# Nanobody variants against PurS

The target was phosphoribosylformylglycinamidine synthase subunit PurS, from Synergistales.

Target sequence: MLRHVHVFVQLKEGVLDIQGKTVANSLVSLGHDSLGSAKVGKYIQLWIEADSAAGARKEAEQMCDDLLVNPIIEQYRIEVEGE

Starting nanobody: QVQLQESGGGLVQAGGSLRLSCAASAATFSIRWMGWYRQAPGKERAAAAAASTRGRTVAADSVKGRFTISRDNAKNTVYLQMNSLKPEDTAVYYCAAFNIDPRSDTYWGQGTQVTVSS

A model of the two together, with the target as the first chain:
Amino acid sequence: MLRHVHVFVQLKEGVLDIQGKTVANSLVSLGHDSLGSAKVGKYIQLWIEADSAAGARKEAEQMCDDLLVNPIIEQYRIEVEGE
Amino acid sequence: QVQLQESGGGLVQAGGSLRLSCAASAATFSIRWMGWYRQAPGKERAAAAAASTRGRTVAADSVKGRFTISRDNAKNTVYLQMNSLKPEDTAVYYCAAFNIDPRSDTYWGQGTQVTVSS
């Protein structure tokens, strides 16, 4: 069964988010004075052949380890549709 | 609980080498990353290098080409070969065992002092 998996990747706490800072400064310049800060991450969608949602999650975790996420500066959250 | 046993720290002259090792208890079976962080005097703890159980390695830009991390999965042990050491490498080096998922606990060693004299 082809399972839809959502991977949300963001910088770890304390890692400088240059893109987030640039976005926030630009939005305040456009009049959004209530904005305190912004953070920018990656959203990756995967379609994984798996017999269970747990199997799809486990394989997505391996893909994060193997390629999608830099363990030193980034962290992730995974959601599997139908869980 | 995961326990980490570090060794190999010490005093070395600039340009010299050290090899750190860190062995983890068998309870690290589900943990897929191990590596080293370092904390220099007056600075925050920062990642130096890490290795996964699947053979991927990463290193901070400040140590690339000088530090090489390797891993022996059968022993749950990682090694940090530190070459061309500089005084700015002086720090307490902490072994860590972790998964990238922030909901997972990170396990830390007690730290080993590395001092590089000029």
């Amino acid at each position: 069964m082809l399972r839809h998996v959502h991977v949300f990747v963001q910088l770890k706490e304390g890692v400088l988010d240059i893109q987030g800072k640039t976005v926030a400064n630009s939005l305040v310049s456009l009049g959004h004075d209530s904005l305190g800060s912004a953070k920018v991450g990656k959203y990756i969608q995967l379609w994984i052949e798996a017999d269970s949602a747990a199997g799809a999650r486990k394989e997505a975790e391996q893909m994060c380890d193997d390629l999608l996420v830099n363990p030193i500066i980034e962290q992730y959250r995974i959601e599997v549709e139908g869980e | 609980q995961v326990q980490l046993q570090e060794s190999g720290g010490g005093l070395v002259q600039a340009g010299g080498s050290l090899r750190l090792s860190c062995a983890a208890s068998a309870a690290t079976f589900s943990i897929r990353w191990m590596g080293w962080y370092r904390q220099a005097p007056g600075k925050e703890r920062a990642a130096a290098a890490a290795a996964s159980t699947r053979g991927r390695t990463v290193a901070a830009d400040s140590v690339k080409g000088r530090f090489t991390i390797s891993r022996d999965n059968a022993k749950n042990t990682v090694y940090l070969q530190m070459n061309s050491l500089k005084p700015e490498d002086t720090a307490v080096y902490y072994c860590a065992a972790f998964n990238i998922d922030p909901r997972s606990d990170t396990y830390w060693g007690q730290g080993t002092q590395v001092t590089v004299s000029s």

All structures, and all gains, losses and ties in binding, were computed rather than measured.

## 1. Arg32Lys, Phe98Ser and Arg103His

The starting nanobody was the first reference. Its CDR1 Arg32 formed a salt bridge with target Asp65 and a hydrogen bond with target Tyr76. In CDR3, Phe98 rested on target Pro71, and Arg103 lay near the like-charged target Arg57.

Under these mutations, predicted binding was far worse, and they were dropped. The variant could not be placed reliably on the target, and no single mutation could be blamed.

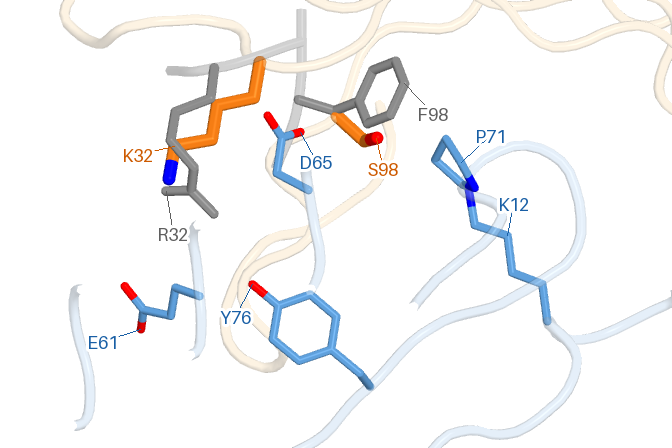
Arg32Lys and Phe98Ser near target Asp65, Pro71 and Tyr76, with old side chains gray, new ones orange and target residues blue. The close-ups each come from a single predicted structure, whose polar contacts are dashed; the text goes by what most predictions agree on, which may be fewer bonds.

## 2. Ile100Leu

Ile100 in CDR3 sat against target Val69, Pro71, Gln75 and Tyr76. When Ile100Leu was introduced, modelled binding improved, and this variant became the reference.

Leucine gave up target Gln75 but kept the other three contacts, and its backbone hydrogen-bonded to that of target Tyr76. Binder Phe98 left target Pro71, while binder Asp101 and Arg103 no longer lay near like charges. Moving the side-chain branch outward probably let the loop settle more favorably.

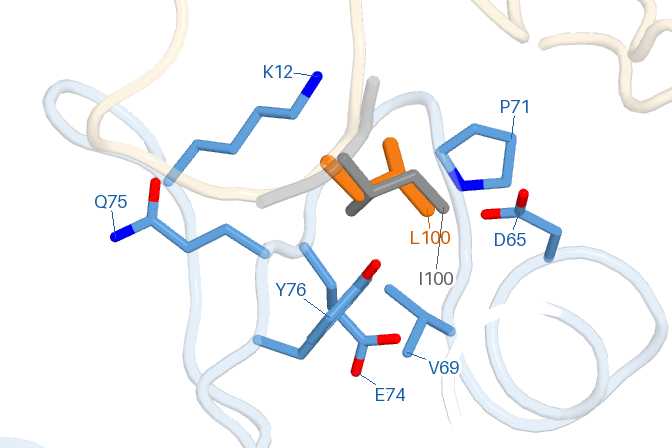
Ile100Leu among target Val69, Pro71, Gln75 and Tyr76.

## 3. Thr53Ser

Thr53 in CDR2 had no consistent contact with the target. Basically, Thr53Ser pushed predicted binding neither way, and the reference stood.

Serine also found no partner, although binder Arg103 returned to the vicinity of target Arg57. The threonine methyl group appeared dispensable.

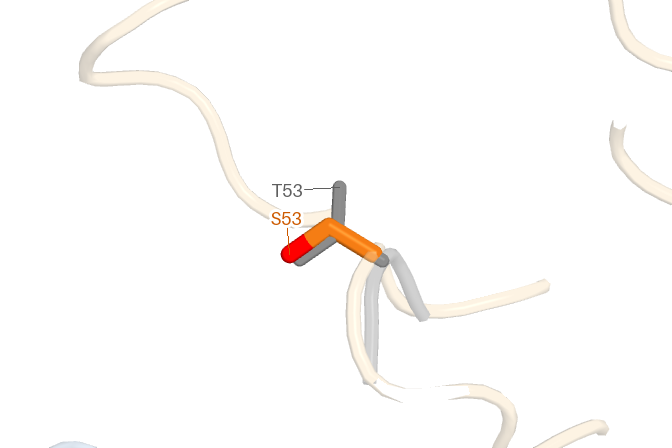
Thr53Ser, with no target residue near enough to draw.

## 4. Arg103Thr

In the reference, CDR3 Arg103 had no lasting partner on the target. Under Arg103Thr, computed binding was essentially unaffected, and the mutation was not kept.

Threonine made no stable contact either, which suggested that the positive charge here mattered little.

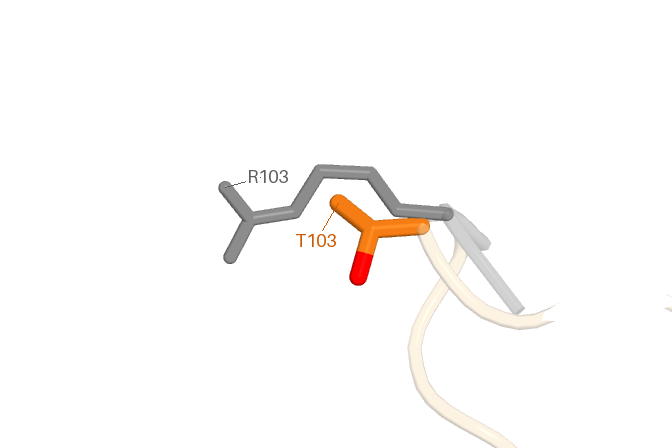
Arg103Thr, with no target residue within drawing range.

## 5. Thr53Ser, Asp101Asn and Arg103Thr

Asp101 in CDR3 grazed target Tyr76, while binder Thr53 and Arg103 had no regular contacts. When the three mutations entered the reference, predicted binding weakened, and they were set aside.

Asn101 still only brushed target Tyr76, but binder Arg32 lost its packing against target Asp65. The other two mutations had each been neutral alone, so suspicion fell on Asp101Asn, though a combined effect remained possible.

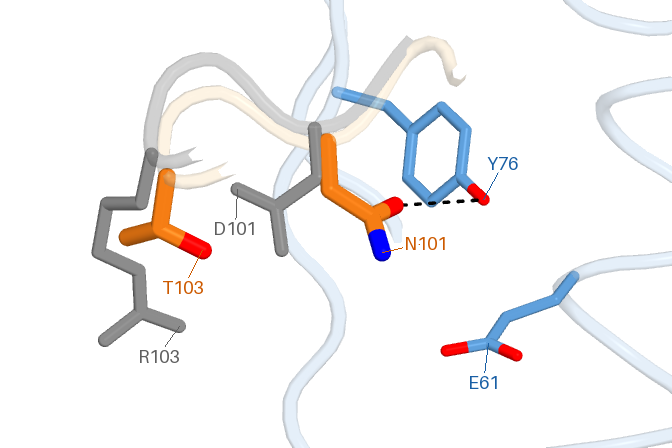
Asp101Asn and Arg103Thr with target Glu61 and Tyr76.

## 6. Asp101Trp

Binder Asp101 made only glancing contact with target Tyr76. Asp101Trp pushed modelled binding downward, so aspartate stayed.

Tryptophan spread over target Glu61, Tyr76, Arg77 and Ile78. However, binder Arg32 and Leu100 both lost their hydrogen bonds to target Tyr76, and Arg32 stopped packing against target Asp65. The bulky ring seemed to displace interactions worth more than the surface it added.

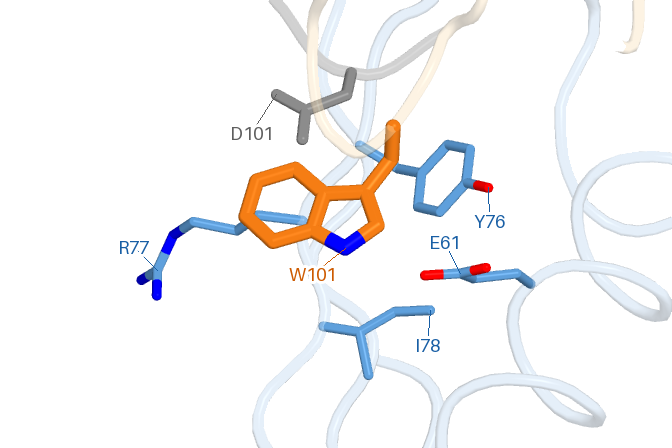
Asp101Trp beside target Glu61, Tyr76, Arg77 and Ile78.

## 7. Leu100Gln

Binder Leu100 nestled among target Val69, Pro71 and Tyr76, sharing a backbone hydrogen bond with the last. Under Leu100Gln, predicted binding was worse, and leucine was retained.

Glutamine touched the same residues and hydrogen-bonded to target Asp65, and binder Phe98 regained target Pro71, but the backbone bond disappeared. That loss, plus the cost of moving a polar amide from water into a hydrophobic patch, probably outweighed the gains.

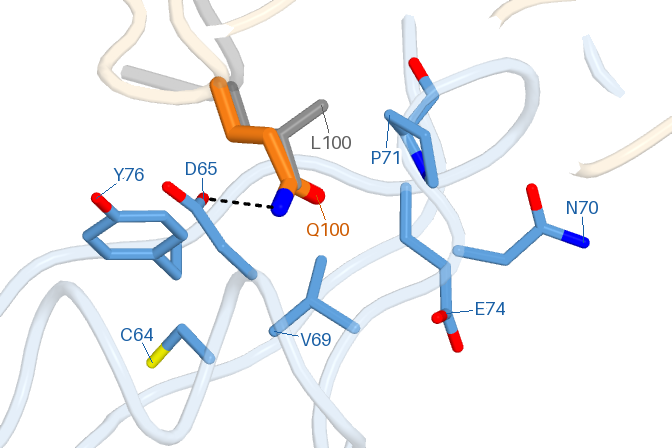
Leu100Gln with target Asp65, Val69, Pro71 and Tyr76.

## 8. Arg56Gly

Arg56 in CDR2 hydrogen-bonded to the backbone of target Asp65 and Val69 and lay against Asp66 and Leu67. When Arg56Gly was introduced, computed binding weakened sharply, and the variant was discarded.

Glycine kept none of these contacts. Arginine likely suited this spot, where a target helix gives way to a loop, because its long side chain can donate hydrogen bonds to several backbone carbonyls.

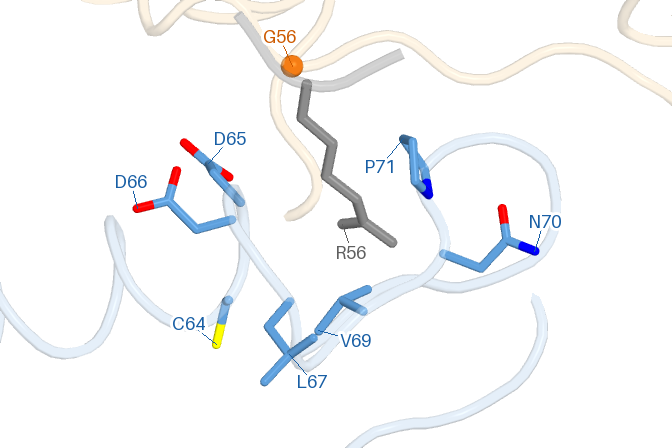
Arg56Gly beside target Asp65, Asp66, Leu67 and Val69.

## 9. Arg32Tyr, Arg54Pro and Asp101Glu

Binder Arg32 paired with target Asp65 and bonded to Tyr76, which binder Asp101 grazed. Arg54 in CDR2 lay against target Gln62 and formed a salt bridge with Asp66. Together, the mutations pushed predicted binding far downward and were rejected.

No dependable binding geometry emerged. Removing two salt bridges to one acidic helix was a plausible cause, but this variant did not separate the three effects.

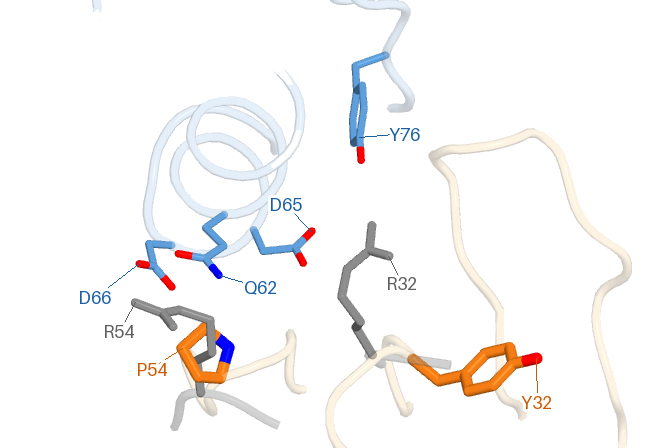
Arg54Pro and Arg32Tyr, overlaid on the reference pose, with target Gln62, Asp65, Asp66 and Tyr76.

## 10. Pro102Phe

Pro102 in CDR3 touched target Gln75. Under Pro102Phe, modelled binding was better, and the mutation joined Ile100Leu in the reference.

Phenylalanine lay along target strand residues Gln75, Tyr76 and Arg77 and made a backbone hydrogen bond with Tyr76. Binder Asp101 also settled against that tyrosine, though binder Arg32 lost its packing against target Asp65. Proline lacks a backbone NH and restricts loop shape, so its removal may have helped as much as the new ring did.

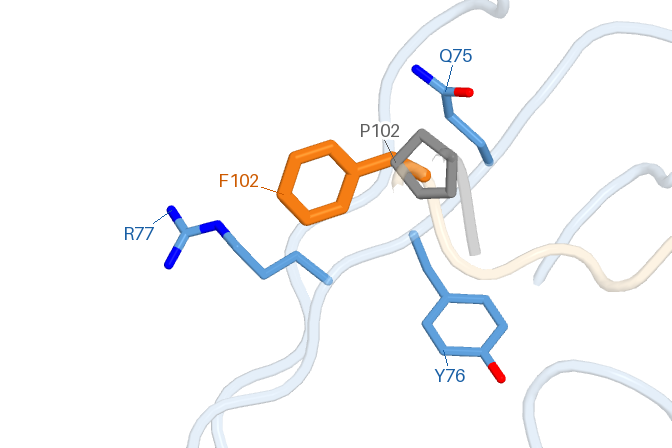
Pro102Phe alongside target Gln75, Tyr76 and Arg77.

## 11. Ala59Gly

Ala59 in CDR2 just reached target Ile72. When Ala59Gly was introduced, predicted binding was left essentially unchanged, and the reference remained.

Glycine made similarly faint contact, and binder Ala50 came to rest on target Pro71. The methyl group at binder position 59 seemed to contribute little.

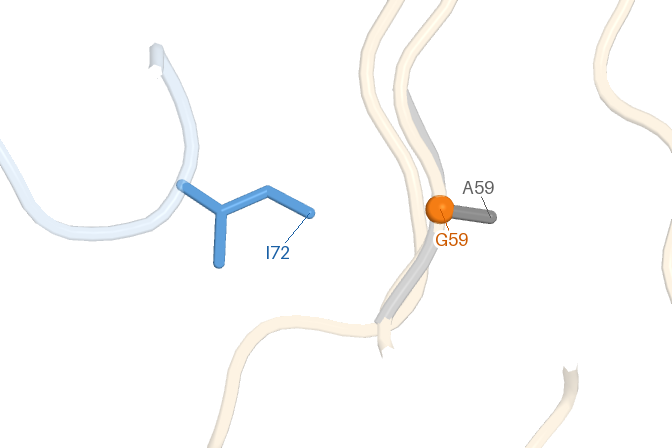
Ala59Gly near target Ile72.

## 12. Val58Ile

Val58 in CDR2 leaned on target Pro71 and Ile72. Basically, Val58Ile moved expected binding nowhere, and valine stayed.

Isoleucine covered the same two residues. This hydrophobic loop surface apparently had room for an extra carbon but offered no clear reward for it.

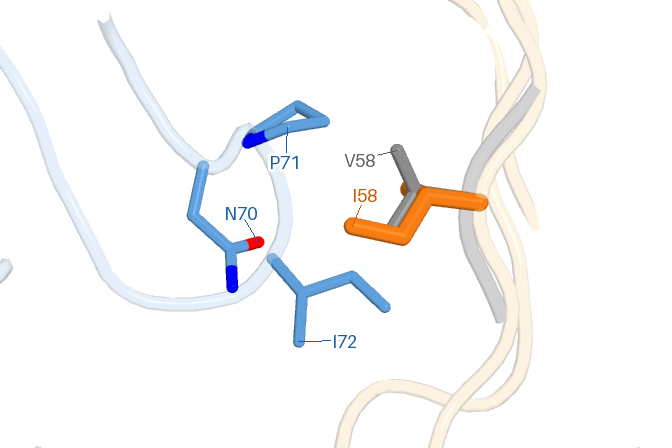
Val58Ile with target Asn70, Pro71 and Ile72.

## 13. Ala50Gly

Ala50 in CDR2 had no persistent target contact in the reference. Under Ala50Gly, computed binding was worse, and alanine was kept.

Glycine had no partner either, and binder Arg32 regained its packing against target Asp65, so the contacts did not explain the decline. Greater backbone flexibility was one possibility.

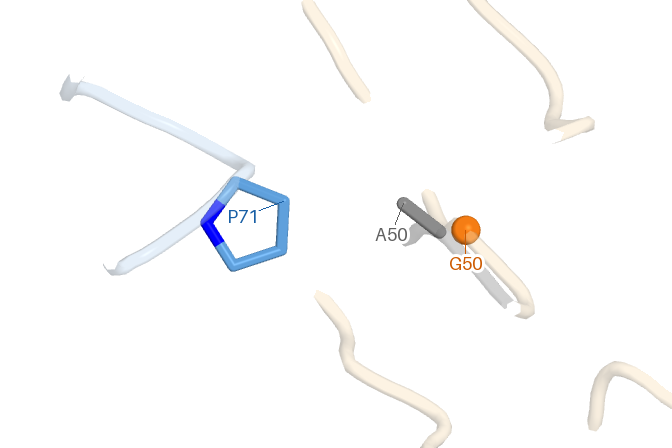
Ala50Gly near target Pro71.

## 14. Arg54Pro

Binder Arg54 lay across target Gln62 and Asp66, forming a salt bridge with the latter. When Arg54Pro was introduced alone, predicted binding weakened greatly, and the mutation was dropped.

Proline made no stable contact. Loss of the charge pair was the likely cause, although proline may also have distorted CDR2.

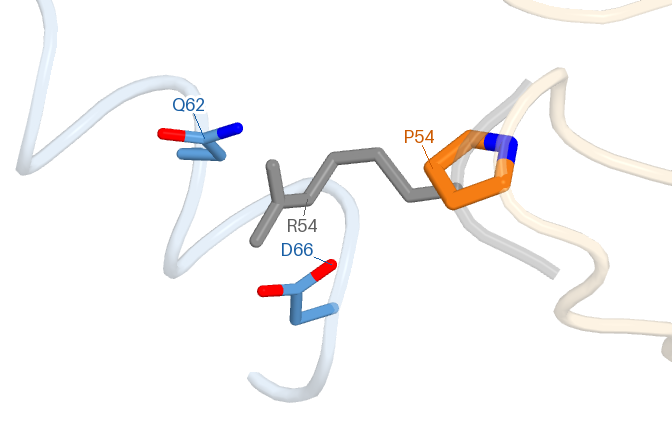
Arg54Pro with target Gln62 and Asp66.

## 15. Arg54Tyr, Asp101Leu and Phe102His

Binder Arg54 engaged target Gln62 and Asp66, binder Asp101 touched target Tyr76, and binder Phe102 followed the target strand from Gln75 to Arg77. These mutations pushed modelled binding steeply downward and were not adopted.

Tyr54 touched target Asp66 without a salt bridge, while Leu101 and His102 had no lasting contacts. Binder Trp33 lost its hold on target Asp65, and binder Arg32 its bond to target Tyr76. Such widespread losses suggested a shifted pose, which could not be traced to one mutation.

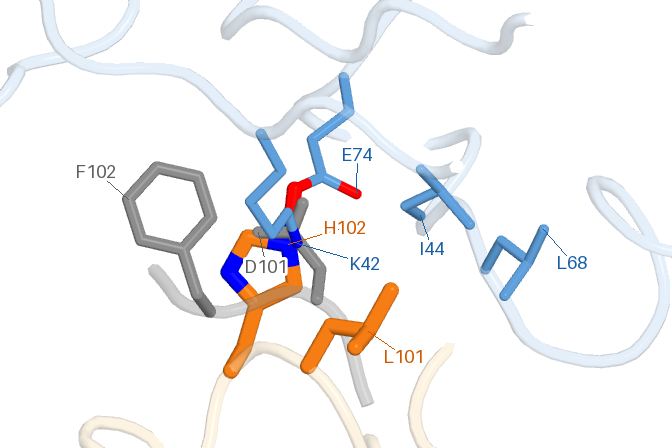
Phe102His and Asp101Leu, with the reference binder overlaid on the new pose, near target Lys42, Ile44, Leu68 and Glu74.

## 16. Arg54Ile, Asp101Tyr and Phe102Ser

The same binder residues were changed: Arg54, paired with target Asp66, and Asp101 and Phe102, both against target Tyr76. Under this combination, predicted binding was worse, and the reference held.

Ile54 only skimmed target Asp66, and binder Arg32 lost its bond to target Tyr76. Tyr101 still touched that tyrosine, while Ser102 kept the backbone pairing and added another hydrogen bond to its backbone, but lost the packing along the strand. The missing salt bridge probably contributed, though it was not isolated.

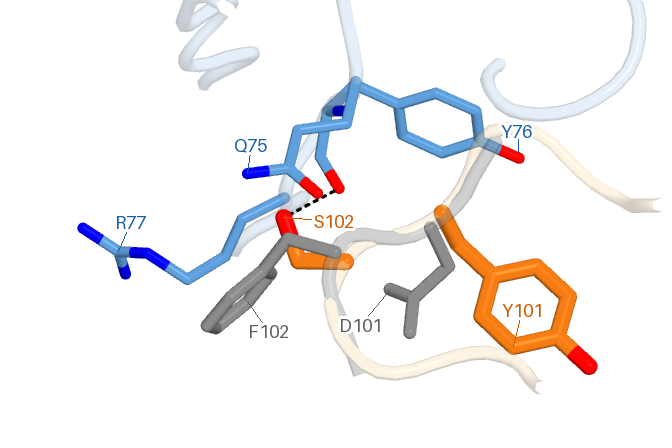
Phe102Ser and Asp101Tyr beside target Gln75, Tyr76 and Arg77.

## 17. Trp33Lys

Trp33 in CDR1 hydrogen-bonded to target Asp65 and pressed against both Asp65 and Pro71. When Trp33Lys was introduced, computed binding weakened severely, and tryptophan was retained.

The variant had no trustworthy pose. Although lysine complements aspartate in charge, it probably could not replace a rigid indole that supplied both a hydrogen bond and a broad nonpolar face.

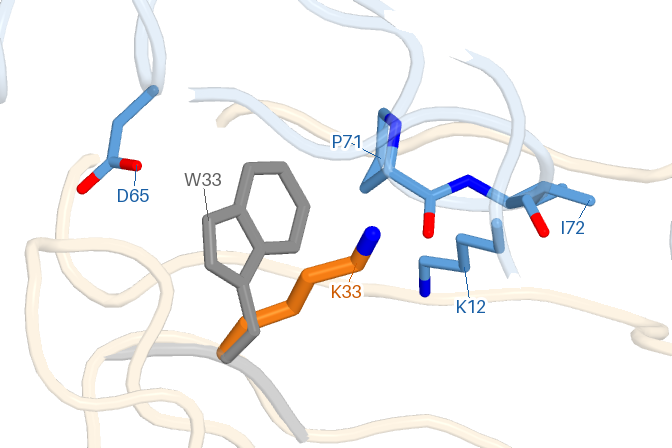
Trp33Lys, overlaid on the reference pose, with target Lys12, Asp65, Pro71 and Ile72.

## 18. Arg56Gly

In the reference now carrying Phe102, binder Arg56 still bonded to the backbone of target Asp65 and Val69 and touched Asp66 and Leu67. Basically, Arg56Gly pushed predicted binding downward, and arginine stayed.

Glycine again held no contacts. The penalty was milder than in variant 8, perhaps because the added CDR3 contacts partly compensated.

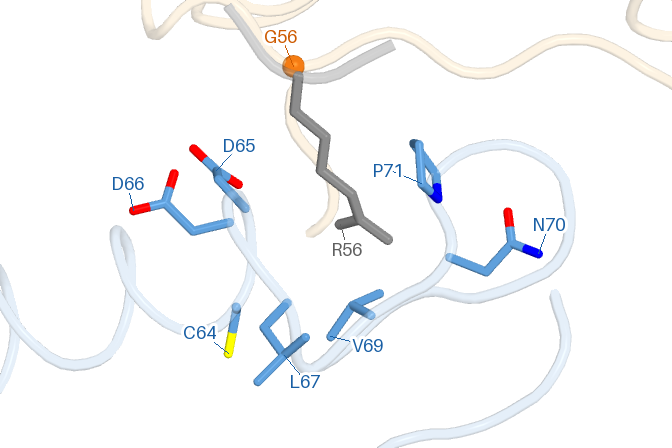
Arg56Gly with the target stretch from Cys64 to Pro71.

## 19. Asp101Glu, Phe102Asn and Arg103Thr

Binder Asp101 rested on target Tyr76, binder Phe102 spanned target Gln75 to Arg77, and binder Arg103 had no regular partner. Under these mutations, modelled binding was better, and all three entered the reference.

Glu101 kept its packing and gained a hydrogen bond to target Tyr76, despite approaching the like-charged target Glu61. Asn102 lost target Arg77 but kept Gln75, Tyr76 and the backbone bond, while Thr103 remained unengaged. Glutamate's longer reach may have helped, but no variant tested it alone.

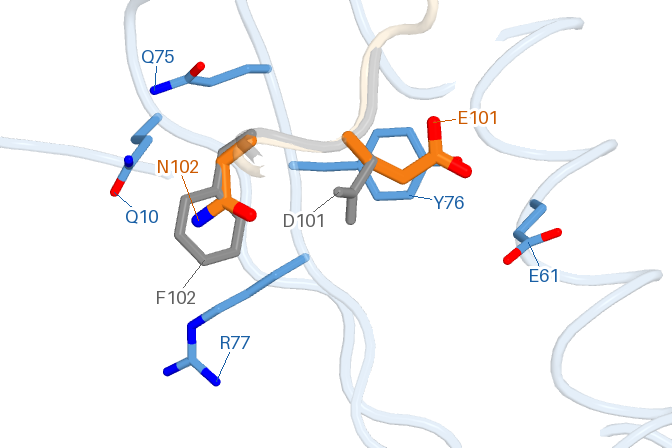
Phe102Asn and Asp101Glu with target Glu61, Gln75, Tyr76 and Arg77.

## Final design

Variant 19 was the best design, with predicted binding far better than at the start and a confidently modelled interface. Relative to the starting nanobody, it carried Ile100Leu, Asp101Glu, Pro102Asn and Arg103Thr.

Final sequence: QVQLQESGGGLVQAGGSLRLSCAASAATFSIRWMGWYRQAPGKERAAAAAASTRGRTVAADSVKGRFTISRDNAKNTVYLQMNSLKPEDTAVYYCAAFNLENTSDTYWGQGTQVTVSS

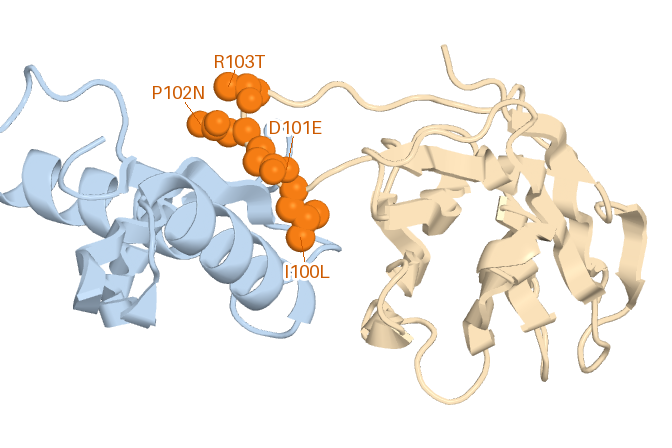
The final complex, with the target pale blue, the binder pale orange and side chains that differ from the start as orange spheres.

## What the predictions favored

Around target Asp65 and Asp66, the predictions favored positive charge and hydrogen-bond donors: binder Arg54 for a salt bridge, Arg56 for the target backbone, and Trp33 for combined bonding and packing. Each single replacement at these positions lowered predicted binding. Binder Arg32 supplied another salt bridge, but was only ever mutated alongside other residues.

Against target Val69, Pro71 and Ile72, they favored nonpolar side chains: leucine at binder position 100, valine or isoleucine at 58, and alanine over glycine at 50.

Along the target strand, they favored backbone hydrogen bonds from binder positions 100 and 102 to target Tyr76. Position 102 did better with phenylalanine than proline, yet asparagine served in the best combination, so a ring appeared unnecessary. Every reference had an acidic residue at binder position 101, while positions 53, 59 and 103 tolerated the single changes tried.

The changes to avoid were removing the CDR2 arginines or Trp33, putting a polar side chain at binder position 100, and adding bulk at 101 at the expense of existing hydrogen bonds.